Fitting a minibinder to a bacterial phosphoesterase

A site built mostly from loops poses a mixed chemical problem. On this bacterial phosphoesterase, exposed hydrophobic side chains lie among histidines, aspartates, arginines and open stretches of backbone. A binder must cover the nonpolar surfaces while offering partners to the polar groups that it takes away from water.

Target sequence: MRIGVISDTHGLLRPEALEALAGVEHILHAGDVGGIEILERLRTVAPVTAIRGNVDGFGPCAQLPETEVAELGGQTIYMLHDALALDLNPEAAGFAAVVSGHSHQPKMEWRKGVLFFNPGSAGPRRFSLPISVGFLTIENGAMTPELKTLG

Starting binder, with 65 residues and three helices: QSLEEQYKEQIKKLLKIVLTGESDDEDLRQEMENARKQGVSPEQMYRLFKAEIDYQFLELLKKQQ

All structures and binding outcomes here come from computation, and none from experiment. Each step alters the template, meaning the best design so far, and is compared with it. Substitutions are always in the binder.

Step 1. Q56L with K63R ranks far lower, and the starting design remains the template. On helix 3, Q56 hydrogen-bonds to the target's H104, R126 and H102 backbone, while K63 bonds to target Q105. The variant cannot be placed reliably on the target. Leucine's inability to form side-chain hydrogen bonds is a plausible cause, although K63R may contribute.

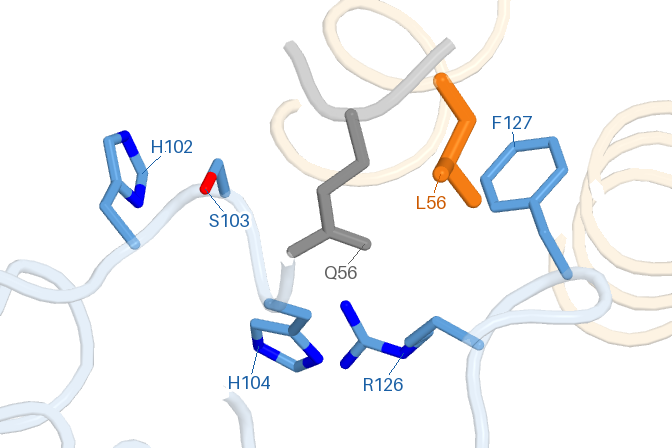
Q56L, laid onto the template's pose, is shown with target H102, S103, H104, R126 and F127, with the old side chain gray, the new one orange and target residues blue. Throughout, dashed lines are the polar contacts of just the one model drawn; a bond that most other predictions lack is treated as absent in the text.

Step 2. Combining L48I and F57N gives a design that ranks far lower and is discarded. In the template, these helix 3 residues rest against aromatic rings, L48 on target F58 and F57 on target F127. No dependable binding geometry emerges for the variant. A small polar amide is probably a poor partner for F127, but the paired change prevents firm attribution.

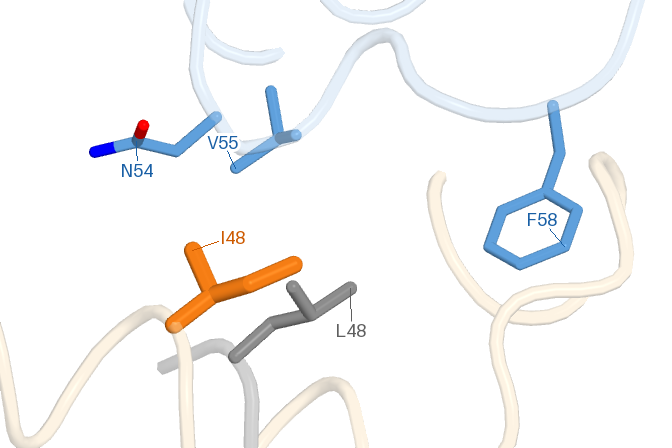
L48I is shown beside target N54, V55 and F58.

Step 3. With F49I and E52S, both on helix 3, the design ranks higher and becomes the template. E52 had a hydrogen bond to target N54 and a salt bridge to R126, but its negative charge lay near the target's D8 and D32. Serine hydrogen-bonds to R126 without that charge. I49 gives up phenylalanine's contact with target V55 and only grazes R126. Elsewhere, binder I53 gains packing against R126, and Q10 bonds to the target's F127 backbone. Relief of repulsion is a reasonable explanation, though neither substitution is tested alone.

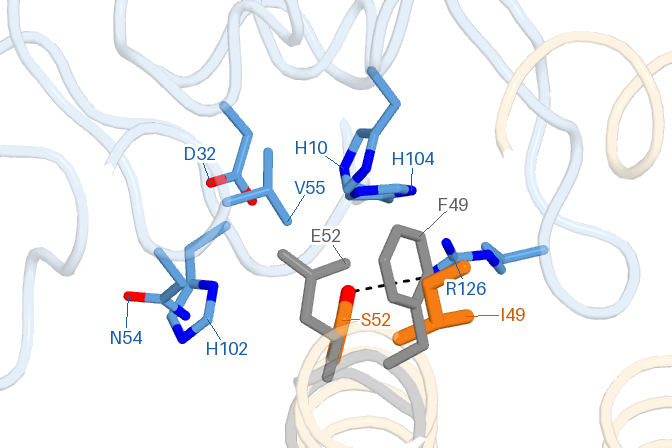
E52S and F49I appear among target H10, D32, N54, V55, H102, H104 and R126.

Step 4. The pair Q6M and I53E ranks far lower and is dropped. Q6, on helix 1, hydrogen-bonds to target S128, while I53 lies against target R126 and F127. The variant's placement is uncertain. Methionine cannot reproduce the amide's bonds, and glutamate brings charge to a packing position, so either could be responsible.

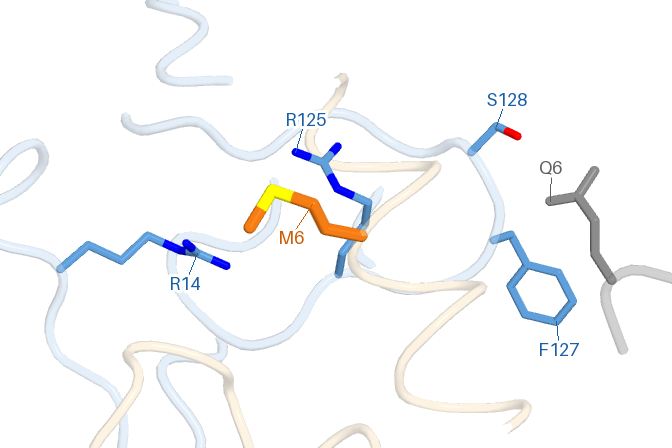
Q6M is overlaid on the template's pose near target R14, R125, F127 and S128.

Step 5. D27Q and Q56T together rank far lower, leaving the template unchanged. On helix 2, D27 forms a salt bridge with target R14 and a hydrogen bond to the R125 backbone. The model finds no convincing arrangement for the variant. Glutamine lacks the charge for that bridge, and threonine may be too short to reach the partners of Q56.

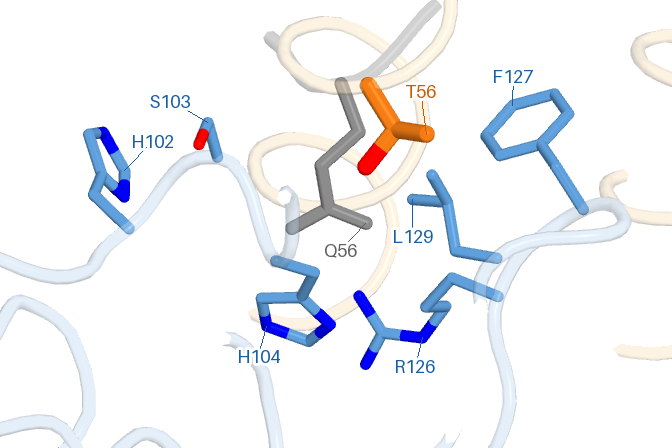
Q56T is superimposed on the template's pose with target H102, S103, H104, R126, F127 and L129.

Step 6. A variant carrying Y55R and L60V on helix 3 ranks far lower and is set aside. Y55 hydrogen-bonds to target D82 and fits against D82, L84, H102 and S103, whereas arginine engages only H102. V60 still meets target F127 and L129. Some packing is gained elsewhere, but binder Q6 and Q10 lose their hydrogen bonds to the target. The narrower reach of position 55 may explain much of the decline.

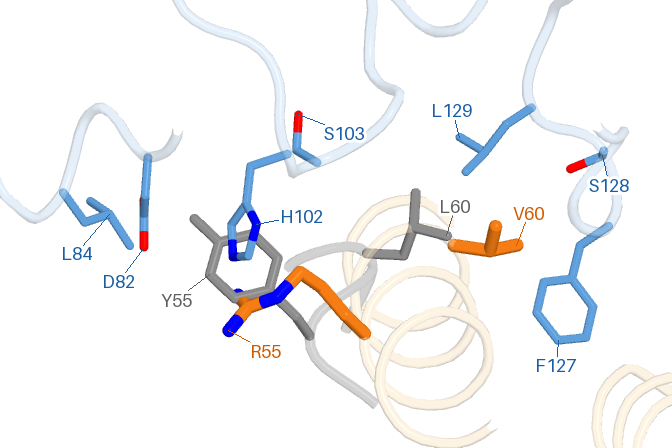
Y55R and L60V are drawn with target D82, L84, H102, S103, F127, S128 and L129.

Step 7. Introducing D27A and Q38L sends the design far lower in rank, and neither is kept. These helix 2 substitutions remove the carboxylate that pairs with target R14 and the amide of Q38, which bonds to the target's G34 backbone. The variant has no trustworthy bound position, consistent with a need for polar groups at one or both sites.

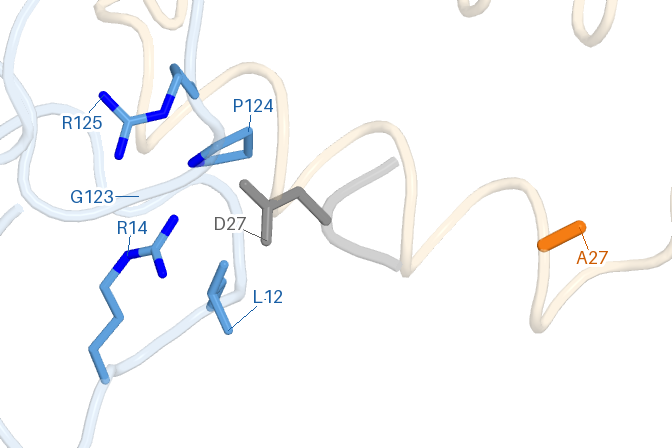
D27A is laid onto the template's pose beside target L12, R14, G123, P124 and R125.

Step 8. Y7F with F57L ranks far lower, so the template stands. Y7 on helix 1 and F57 on helix 3 both touch target F127. Although each replacement is hydrophobic and fairly conservative, the complex is no longer predicted with confidence. Exact shape may matter around this ring, but the contacts do not explain so large an effect.

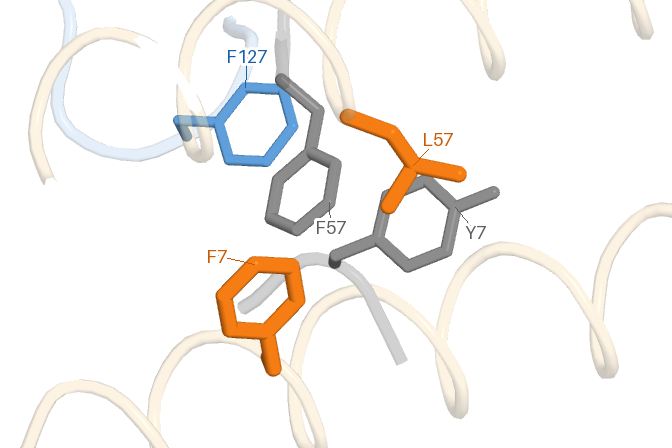
Y7F and F57L are overlaid on the template's pose around target F127.

Step 9. The design with L48I and Q56H ranks lower and is not retained. I48 keeps target F58 and adds V55. H56 preserves glutamine's packing and its bond to target H104, but loses those to R126 and the H102 backbone. Binder Q6, Q10 and E31 also lose hydrogen bonds, while Q30 and N34 gain contacts. Histidine seems only a partial stand-in for glutamine. The fit of I48 here also points toward F57N as the greater problem in step 2, although the templates differ.

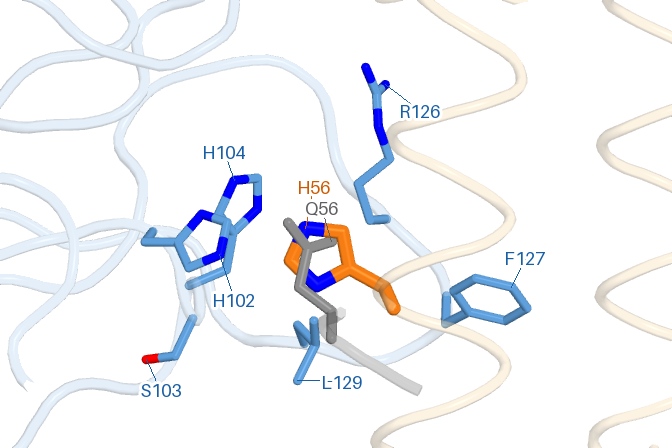
Q56H is shown among target H102, S103, H104, R126, F127 and L129.

Step 10. Q38R and I49L leave the rank about level, and the template is kept. R38 maintains the hydrogen bond to the target's G34 backbone, as suits another side-chain donor. L49 only brushes target H10, V55 and R126. Binder E31 loses its salt bridge to R126 and its contact with P124, and D27 loses its bond to the R125 backbone, so these interactions appear dispensable or compensated here.

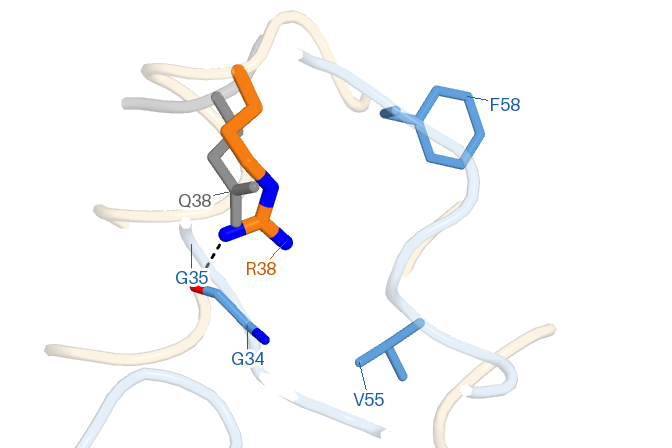
Q38R appears beside target G34, G35, V55 and F58.

Step 11. When Q38L is paired with L48W, the design ranks far lower and is rejected. Its position on the target is unresolved. Leucine again removes the donor to the target's G34 backbone, and tryptophan may be too bulky where L48 meets target F58. Both variants containing Q38L fare poorly, but each carries a second substitution.

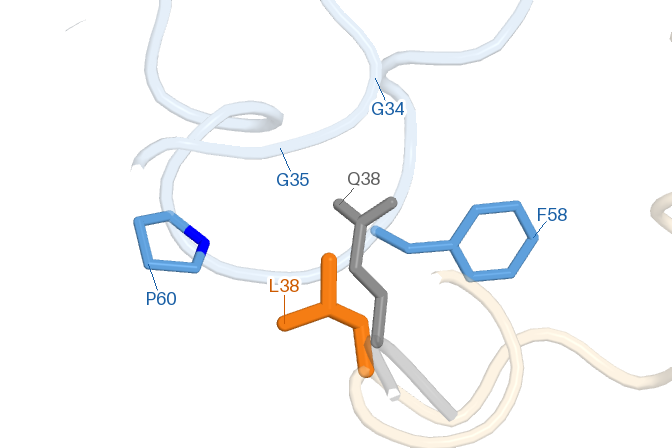
Q38L is superimposed on the template's pose near target G34, G35, F58 and P60.

Step 12. Y55K plus F57I ranks far lower, and neither carries forward. K55 makes a salt bridge with target D82 and touches H102, but lacks tyrosine's contacts with L84 and S103. I57 still reaches target F127. Binder L3 loses F127, L60 loses target L129, and Q56 loses its bond to R126. Together with step 6, this suggests that a positive charge near D82 cannot replace a broad ring bearing a hydroxyl.

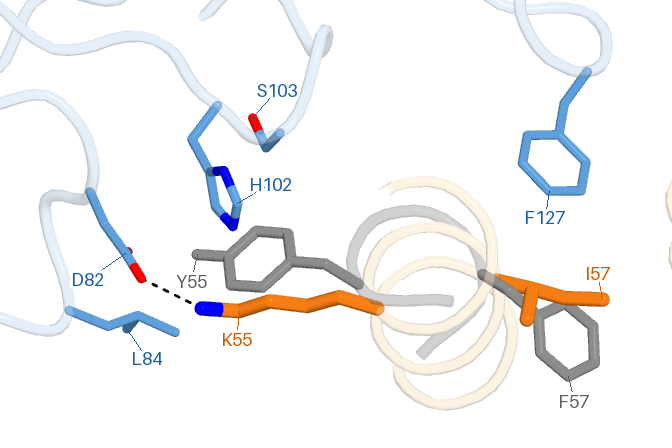
Y55K and F57I are shown with target D82, L84, H102, S103 and F127.

Step 13. Q30I with I49Y ranks higher, and both enter the template. On helix 2, Q30 scarcely reached target L12, whereas isoleucine packs against it. Y49 restores the contact with target V55 given up in step 3. Binder Q38 gains contact with target F58, although Q10 and D27 lose hydrogen bonds to the target backbone. Better coverage of exposed hydrophobic side chains is a likely benefit, with each substitution's share unknown.

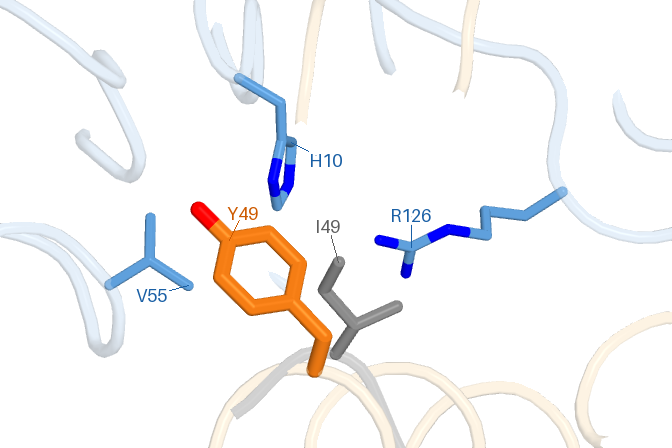
I49Y is drawn beside target H10, V55 and R126.

Step 14. With D27W and Q38T, the design ranks far lower and is discarded. W27 still lies against target L12 and P124 but cannot form the salt bridge with R14. T38 touches target F58 and G59 without the bonds that glutamine makes to the G34 and G35 backbone. Binder Q10, I30 and E31 also lose packing. Nonpolar contact apparently does not make up for the lost polar interactions of helix 2.

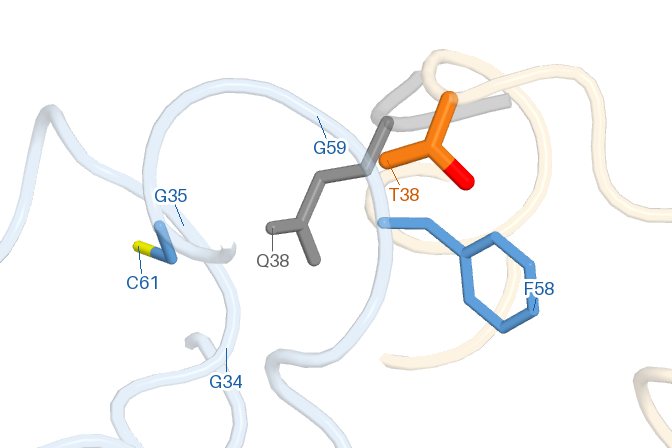
Q38T appears with target G34, G35, F58, G59 and C61.

Step 15. The combination of Q6R and Q56E ranks far lower, so the template is unchanged. R6 stays against target F127 but loses the hydrogen bonds to S128. E56 keeps a bond to target H104 and forms a salt bridge with R126, yet loses S103 and the H102 backbone. Glutamate cannot donate a hydrogen bond as glutamine does, which may matter here. A new salt bridge is no guarantee of a higher rank.

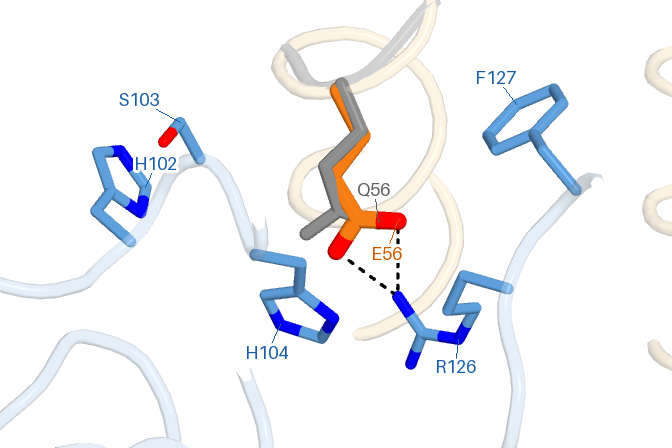
Q56E is shown among target H102, S103, H104, R126 and F127.

Step 16. K37R and V40P yield a design that ranks higher and becomes the template. K37, on helix 2, had no consistent partner, and arginine only just reaches target E37. In the following loop, P40 meets target F58 as valine did. Binder Q38 trades its bond to G34 for a backbone-to-backbone bond with target G59, while Q56 loses its H104 bond and its packing on R126. Proline may hold the loop in a useful shape, but the contacts alone do not account for the gain.

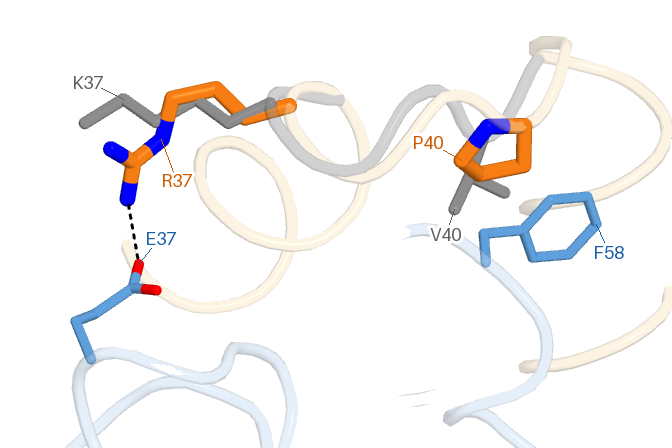
V40P and K37R are drawn with target E37 and F58.

Step 17. Y49V with I53E ranks far lower and is dropped. In the template, Y49 covers target V55 and I53 lies against R126 and F127. No reliable complex is obtained for the variant. Valine may fall short of V55, and glutamate may be costly to bury near the target's aspartates. I53E also accompanied the decline in step 4, though it is never tested alone.

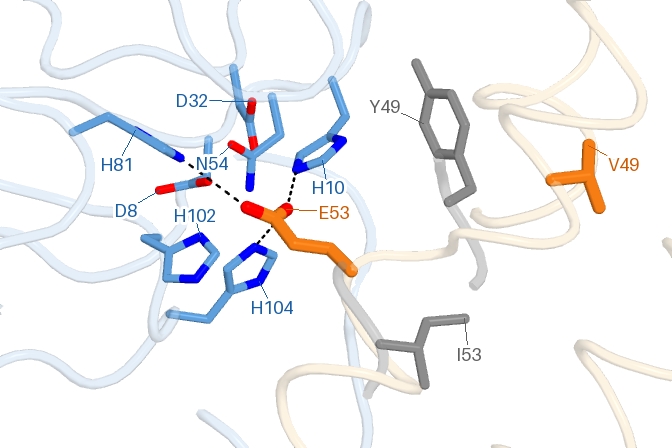
I53E and Y49V are shown with target D8, H10, D32, N54, H81, H102 and H104.

The best design overall is the template from step 16. It carries Q30I, K37R, V40P, F49Y (by way of isoleucine) and E52S, ranks far higher than the start, and has a confidently predicted interface.

Final sequence: QSLEEQYKEQIKKLLKIVLTGESDDEDLRIEMENARRQGPSPEQMYRLYKASIDYQFLELLKKQQ

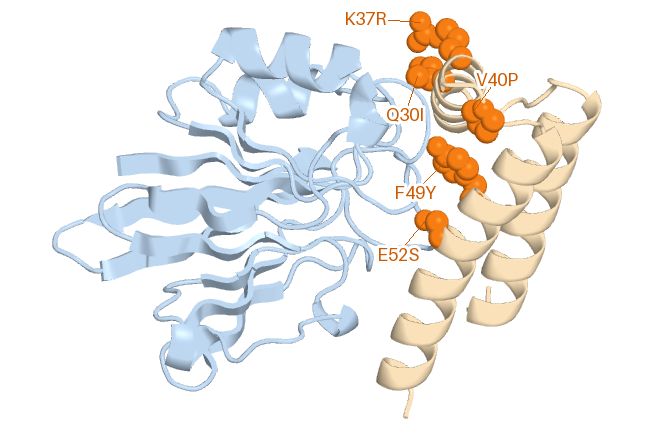
The whole final complex has the target in pale blue and the binder in pale orange, with side chains that differ from the start as orange spheres.

For this target, the predictions favor a binder that surrounds F127 with nonpolar and aromatic side chains, supplied here by L3, Y7, I53, F57 and L60. They also favor covering target L12 with I30, V55 with an aromatic residue at position 49, and F58 with P40 and L48. Because substitutions come in pairs, each single-position preference is an inference.

The favored polar groups are specific. Binder Y55 offers a ring and a hydroxyl to the target's D82 region, and Q56 offers an amide to R126 and the H102 backbone. Q6 bonds to target S128, and acidic D27 pairs with target R14. Position 38 accommodates a long polar side chain, glutamine or arginine, beside the target's glycines, while position 52 appears best small and neutral.

The predictions argue against negative charge at binder positions 52 and 53, against exchanging Y55 for a flexible cation, and against shrinking F57. They also disfavor giving up the polar side chains at positions 6, 27, 38 and 56 for ones that cannot make the same bonds.